Side-chain replacements in a minibinder against a TNase-like protein

The target was the TNase-like domain-containing protein from a Gammaproteobacteria bacterium.

Target sequence: MISKNIKYCLIIFICLINVHCYAENITLEILSAKVIKVVDGDTVYLKHKEYGKLKIRLADIDAPEKDQPHGIDATNTLKKLIDKKPVKLKKITVDRYNRIVGIIYANDVEINYYLVRNGYAWCYDKYNKRVKIKYAENMARLEKIGLWSNQSESPIAPWVWRKNKGKKNE

Starting minibinder sequence: SPFTPEEKKEEKRLNKEILRLLKEAMKLAKKQGKTKQYKLLEKVYNAYAAGKVGGDLEAKREFISLLKRLVEKYKAEQ

Computed backbone of the complex, before any changes:
């Protein structure tokens, strides 16, 4: 009974993709979709033919908040790169806010990496498991680009910015 | 799974090259008065020298490529 019910769930999923017994051709890791909205520098909405509207948080990075210096620049850069365009999503997990945490590729370019490498986002050390993202941040810092271009002022990380706003609201 | 003996040898080779390139960039940064860059390079160097950077062999190859470009940029700025 239990194994029969699990089998029916898998069959229904396969039938929705219009391919018999090819669940191995459906990778939960990689989806093709279209960007329908860029919310901010690390959050987008996608439209997928099967799953509908998906809210995506870019894995491993943290962009400046909208009210933070550089926040609008990060948002506008992401819009220029991917808004209204086809992308591939590698799903990593789902967070407690019901967002898909993932890696987005456009024209074979990893967007998460690109944003950090060009100084539009931080490597988010708390959650990052990919050392290449840390290398990208280090190089952006060493080359003084984007976030790192103003040598007289250090930018405040978004996780520090959020914590400081919490203290001010007390 | 753990690295094969060949992968362990490759990791050691890549780490050695990374340390060499970091040290070269540090020397150039010091000569050029790039104090913030020197401090960041030193922090990264110390992490590699302490064996605290594990890993992804392909990411290390990419980092070597980036460091080579950085060193060439610093040389051109002299």

All structures and binding effects here were computed, not measured, and would need testing by experiment.

1. The first mutant carried Leu70Arg in helix 3 of the starting binder, which served as the baseline. Leu70 had rested against target Met139 and Leu142. Under this replacement, interaction was predicted to be strongly disfavoured. No reliable bound arrangement emerged, perhaps because a charged side chain suited this nonpolar patch poorly.

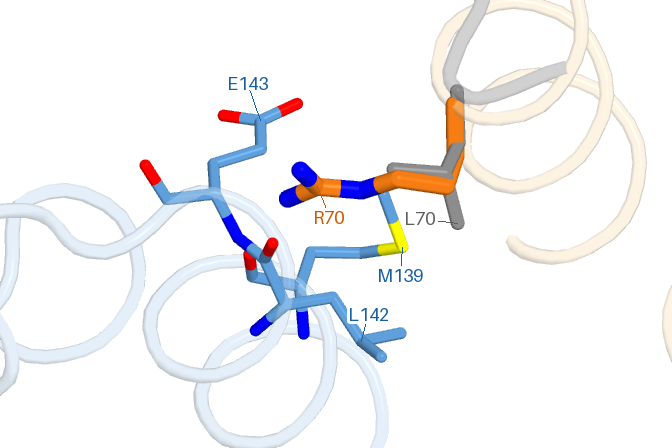
Leu70Arg overlaid on the earlier pose, with the old side chain gray, the new one orange, and target Met139, Leu142 and Glu143 blue. Each close-up shows one of several predicted models, with close polar atoms joined by dashes; the text goes by what most predictions agree on, which may be fewer bonds.

2. Lys60Leu/Leu66Met/Lys73His altered helix 3, where Leu66 had lain against target Met139, while Lys60 and Lys73 had grazed target Tyr135 and Glu143, respectively. So edited, the binder was expected to bind far less strongly. It could not be placed with confidence, and no single replacement could be blamed.

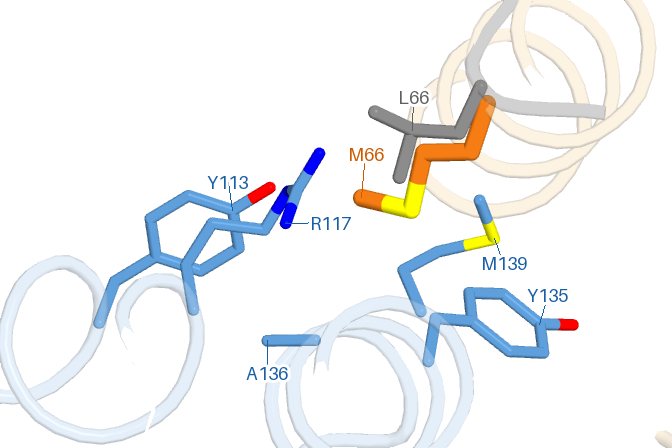
Leu66Met overlaid on the earlier pose, near target Tyr113, Arg117, Tyr135 and Met139.

3. Leu66Phe changed only the helix 3 leucine at position 66, beside target Met139. Predicted engagement intensified greatly, and this mutant became the baseline. Phe66 reached across target Met139, Leu142 and Glu143, suggesting that a broad ring covered this surface better. Binder Lys60 also settled against target Tyr135, and binder Lys34 no longer sat near the like charge of target Lys144, although binder Leu70 lost contact with target Met139.

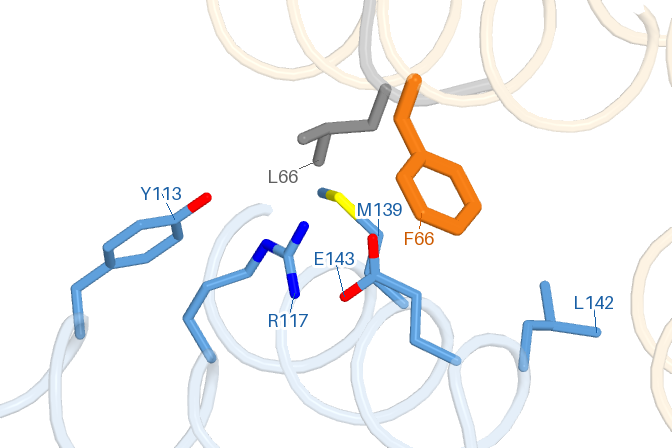
Leu66Phe with target Tyr113, Arg117, Met139, Leu142 and Glu143.

4. Lys60Leu replaced the helix 3 lysine that now leaned on target Tyr135. Interaction was computed to be heavily disfavoured, and the baseline stood. Leu60 still met the same tyrosine, so the contacts did not explain the loss.

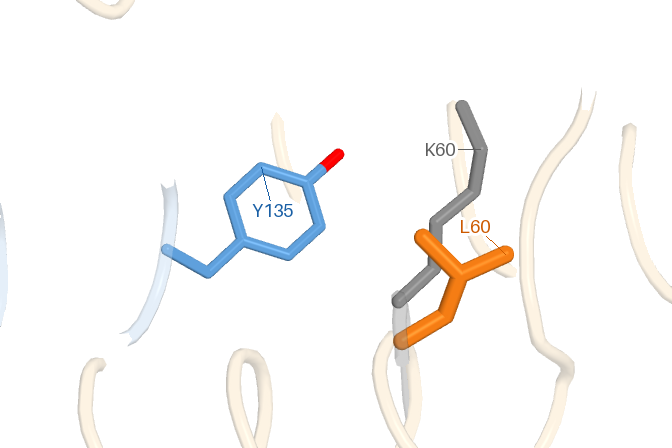
Lys60Leu beside target Tyr135.

5. Leu70Arg was applied to the Phe66 baseline, in which Leu70 touched target Leu142. With this change, the binder was predicted to bind much less strongly, and leucine stayed. Arg70 lay against target Leu142 and formed a hydrogen bond to its backbone, but that bond may not have repaid the cost of drawing a charged group out of water.

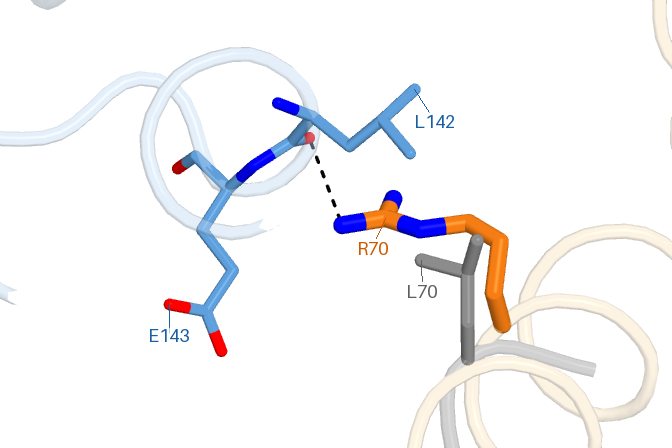
Leu70Arg with target Leu142 and Glu143.

6. Gln37Met exchanged a polar helix 2 residue, in contact with target Leu142, for a nonpolar one of similar length. Modelled engagement waned sharply, and the mutant was set aside. Met37 touched both target Leu142 and Lys144, leaving no evident reason for the decline.

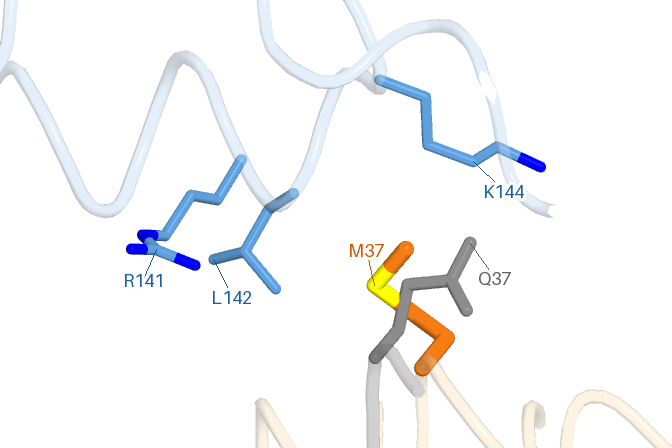
Gln37Met with target Arg141, Leu142 and Lys144.

7. Glu62Gln/Phe63Gly/Tyr74Phe fell within helix 3. Glu62 had formed a hydrogen bond with target Tyr113, Phe63 had covered target Tyr135 and Met139, and Tyr74 had skimmed target Leu142. In this mutant, interaction was predicted to be strongly disfavoured, and no dependable complex was obtained. Trading a ring for glycine could have left a gap and loosened the helix, though the other replacements may have contributed.

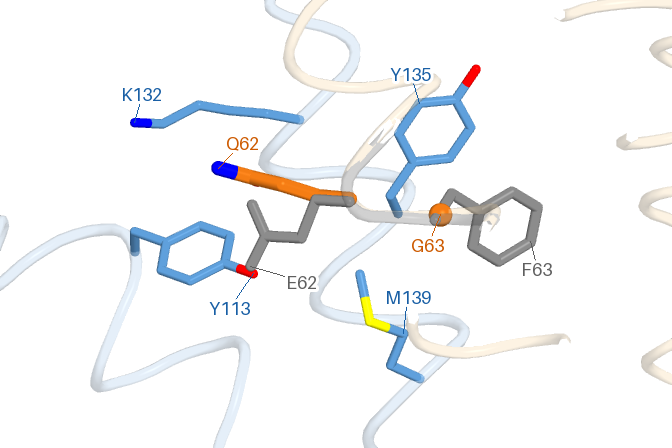
Phe63Gly and Glu62Gln overlaid on the earlier pose, with target Tyr113, Lys132, Tyr135 and Met139.

8. Leu40Lys/Val44Arg/Phe63Tyr spanned helices 2 and 3. Leu40 had pressed against target Arg141 and Leu142, Val44 had brushed target Asn138, and Phe63 had met target Tyr135 and Met139. The edited binder was expected to bind far less strongly, and its position on the target was uncertain. New positive charges near target Lys134 and Arg141 were a plausible cause, but their effect could not be separated from that of the added hydroxyl.

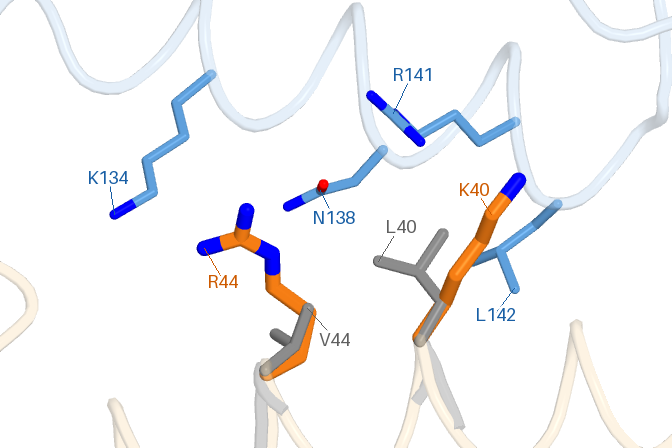
Leu40Lys and Val44Arg overlaid on the earlier pose, with target Lys134, Asn138, Arg141 and Leu142.

9. Val53Tyr enlarged a binder loop residue that had scarcely reached target Val131 and Tyr135. Predicted engagement intensified, and Tyr53 joined Phe66 in the baseline. The tyrosine lay across target Val131, Lys134 and Tyr135 and formed a hydrogen bond with target Asn138, probably filling space that valine could not. Binder Val44 also closed on target Asn138, while binder Gln37 left target Leu142 and binder Glu62 lost its bond to target Tyr113.

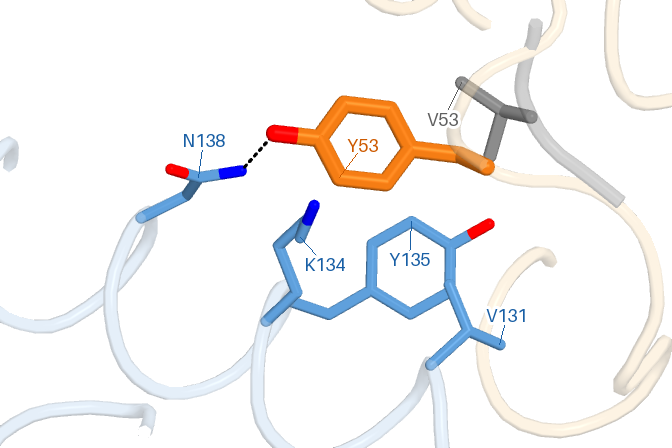
Val53Tyr with target Val131, Lys134, Tyr135 and Asn138.

10. Asp56Trp replaced a small acidic loop residue that had rested on target Val131. With tryptophan there, interaction was computed to be greatly disfavoured. No trustworthy pose was found; the bulky ring may not have fitted, or the aspartate may have helped shape the loop.

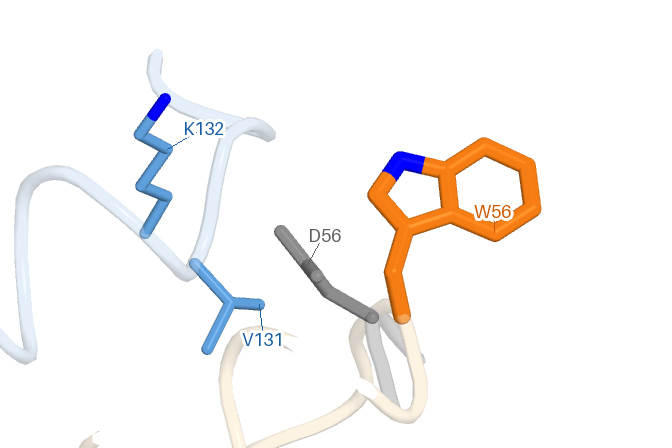
Asp56Trp near target Val131 and Lys132.

11. Lys36Asp/Leu40Asn/Ala59Gly involved helices 2 and 3. Lys36 had donated a hydrogen bond to the backbone of target Gln151, Leu40 had contacted target Arg141 and Leu142, and Ala59 had sat against target Lys132 and Tyr135. This binder was predicted to bind much less strongly. All three new residues made only glancing contact, and binder Tyr53 slipped off target Val131. The shorter or more polar side chains apparently gave up more than new contacts from binder Gln37, Asp56 and Glu62 restored.

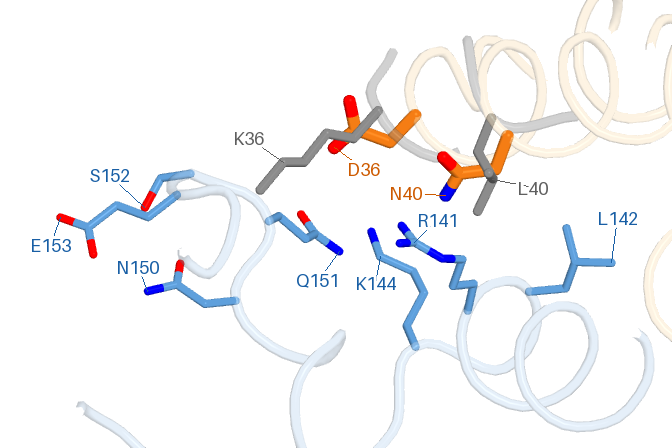
Lys36Asp and Leu40Asn with target residues including Arg141, Leu142, Lys144 and Gln151.

12. Lys52Arg/Tyr53Met/Phe63Leu changed the loop and helix 3. Lys52 had grazed target Lys134, Tyr53 had engaged target Val131, Lys134, Tyr135 and Asn138, and Phe63 had bridged target Tyr135 and Met139. Modelled engagement waned steeply. Arg52 made no lasting contact, Met53 only brushed target Tyr135, and Leu63 held target Met139 alone, although binder Gln37 regained target Leu142. Losing both rings was a likely cause, with each replacement's share unknown.

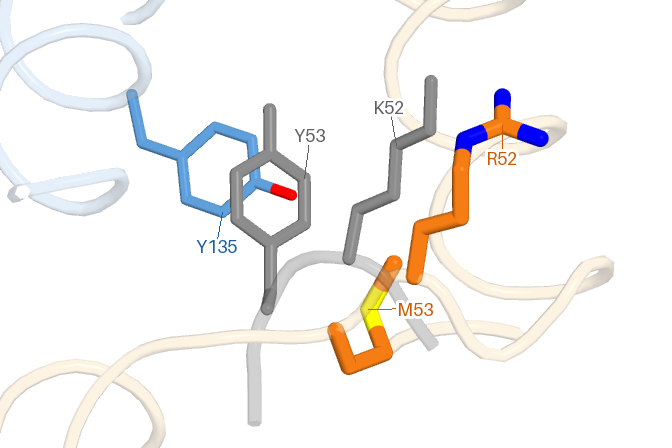
Tyr53Met and Lys52Arg near target Tyr135, with the old binder overlaid on the new pose.

13. Gln37Glu put a negative charge on a helix 2 residue that by now only skimmed target Lys144 and Gln151. Interaction was predicted to be essentially unaffected, and the baseline kept glutamine. Glu37 formed a salt bridge with target Lys144, but such pairs often gain little when water competes for both charges, which may have applied here.

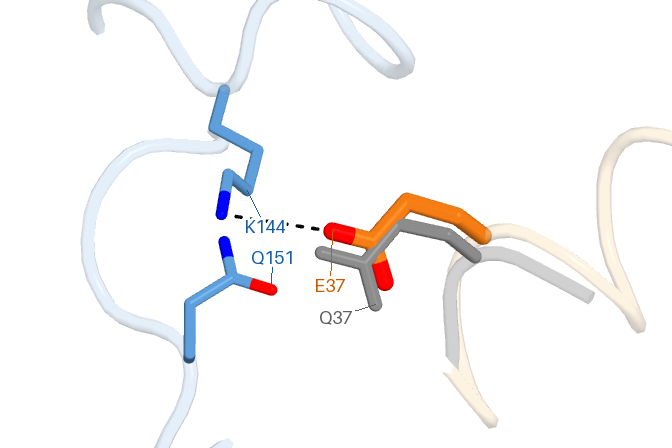
Gln37Glu with target Lys144 and Gln151.

14. Ala25Gly/Val44Ile/Tyr48Gln altered helices 1 and 2. Ala25 had made no consistent target contact, Val44 had touched target Asn138, and Tyr48 had lain against target Tyr135 and shared a hydrogen bond with it. So edited, the binder was expected to bind more strongly, and all three replacements entered the baseline. Ile44 reached target Leu142 as well as Asn138, Gln48 kept just the hydrogen bond, and Gly25 stayed out of contact. Binder Gln37 settled on target Lys144, while binder Tyr53 and Ala59 eased off target Tyr135 and Tyr53 lost its bond to target Asn138. Fuller coverage of target Leu142 may have helped, but no replacement was tested alone.

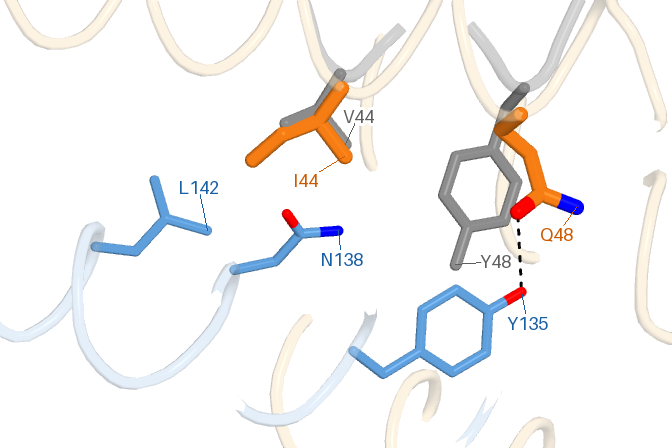
Val44Ile and Tyr48Gln with target Tyr135, Asn138 and Leu142.

15. Gln37Met was made on this baseline, where the helix 2 glutamine rested on target Lys144. Predicted engagement persisted almost unchanged, and glutamine was retained. Met37 touched target Leu142 and Lys144, just as in mutant 6, so its contacts did not explain the different outcomes. Its effect seemed to depend on the surrounding sequence.

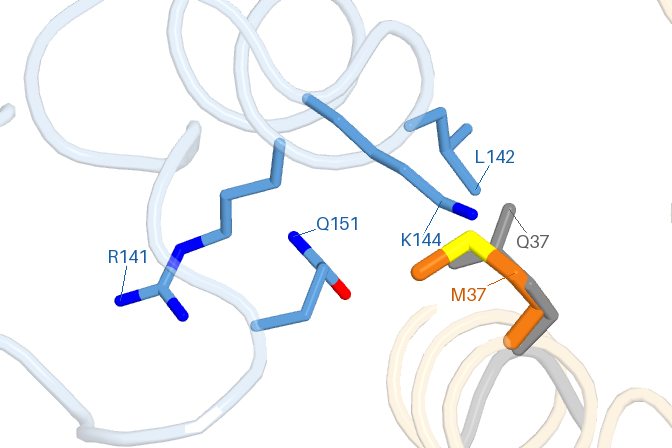
Gln37Met with target Arg141, Leu142, Lys144 and Gln151.

The best design was mutant 14, which differed from the start by Ala25Gly/Val44Ile/Tyr48Gln/Val53Tyr/Leu66Phe. It was predicted to bind far better than the starting binder, with a confidently modelled interface.

Final sequence: SPFTPEEKKEEKRLNKEILRLLKEGMKLAKKQGKTKQYKLLEKIYNAQAAGKYGGDLEAKREFISFLKRLVEKYKAEQ

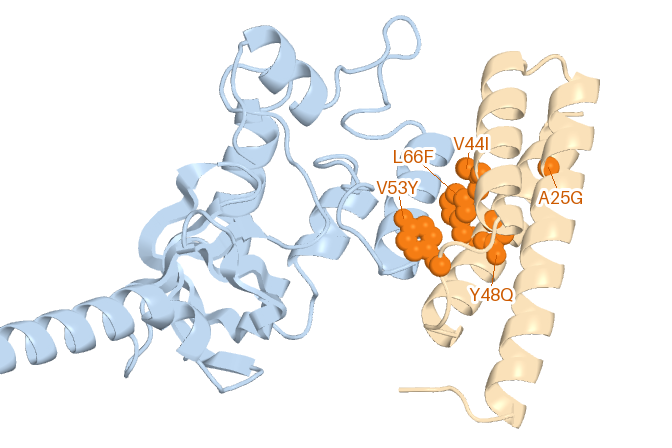
The whole final complex, with the target pale blue, the binder pale orange, and side chains that differ from the start as orange spheres.

Overall, the predictions favoured nonpolar coverage of the target helix bearing Tyr135, Met139 and Leu142. On the binder, Leu40, Leu41, Ile44 and Leu70 gathered around target Leu142, while Phe63 and Phe66 covered target Met139 and its neighbours. The clearest gains came from aromatic rings at binder positions 66 and 53, each tested alone; support for Leu40, Ile44 and Phe63 came only from combined replacements. Binder Lys36 and Gln48 supplied hydrogen bonds, and Asp56 and Lys60 were preferred to the hydrophobic alternatives tried.

The predictions argued against arginine at binder position 70, and against combinations that put polar or charged residues at 40 and 44 or removed the rings at 53 and 63. Neither methionine nor a salt bridge helped at position 37, so an added contact was not in itself a reason to keep a replacement.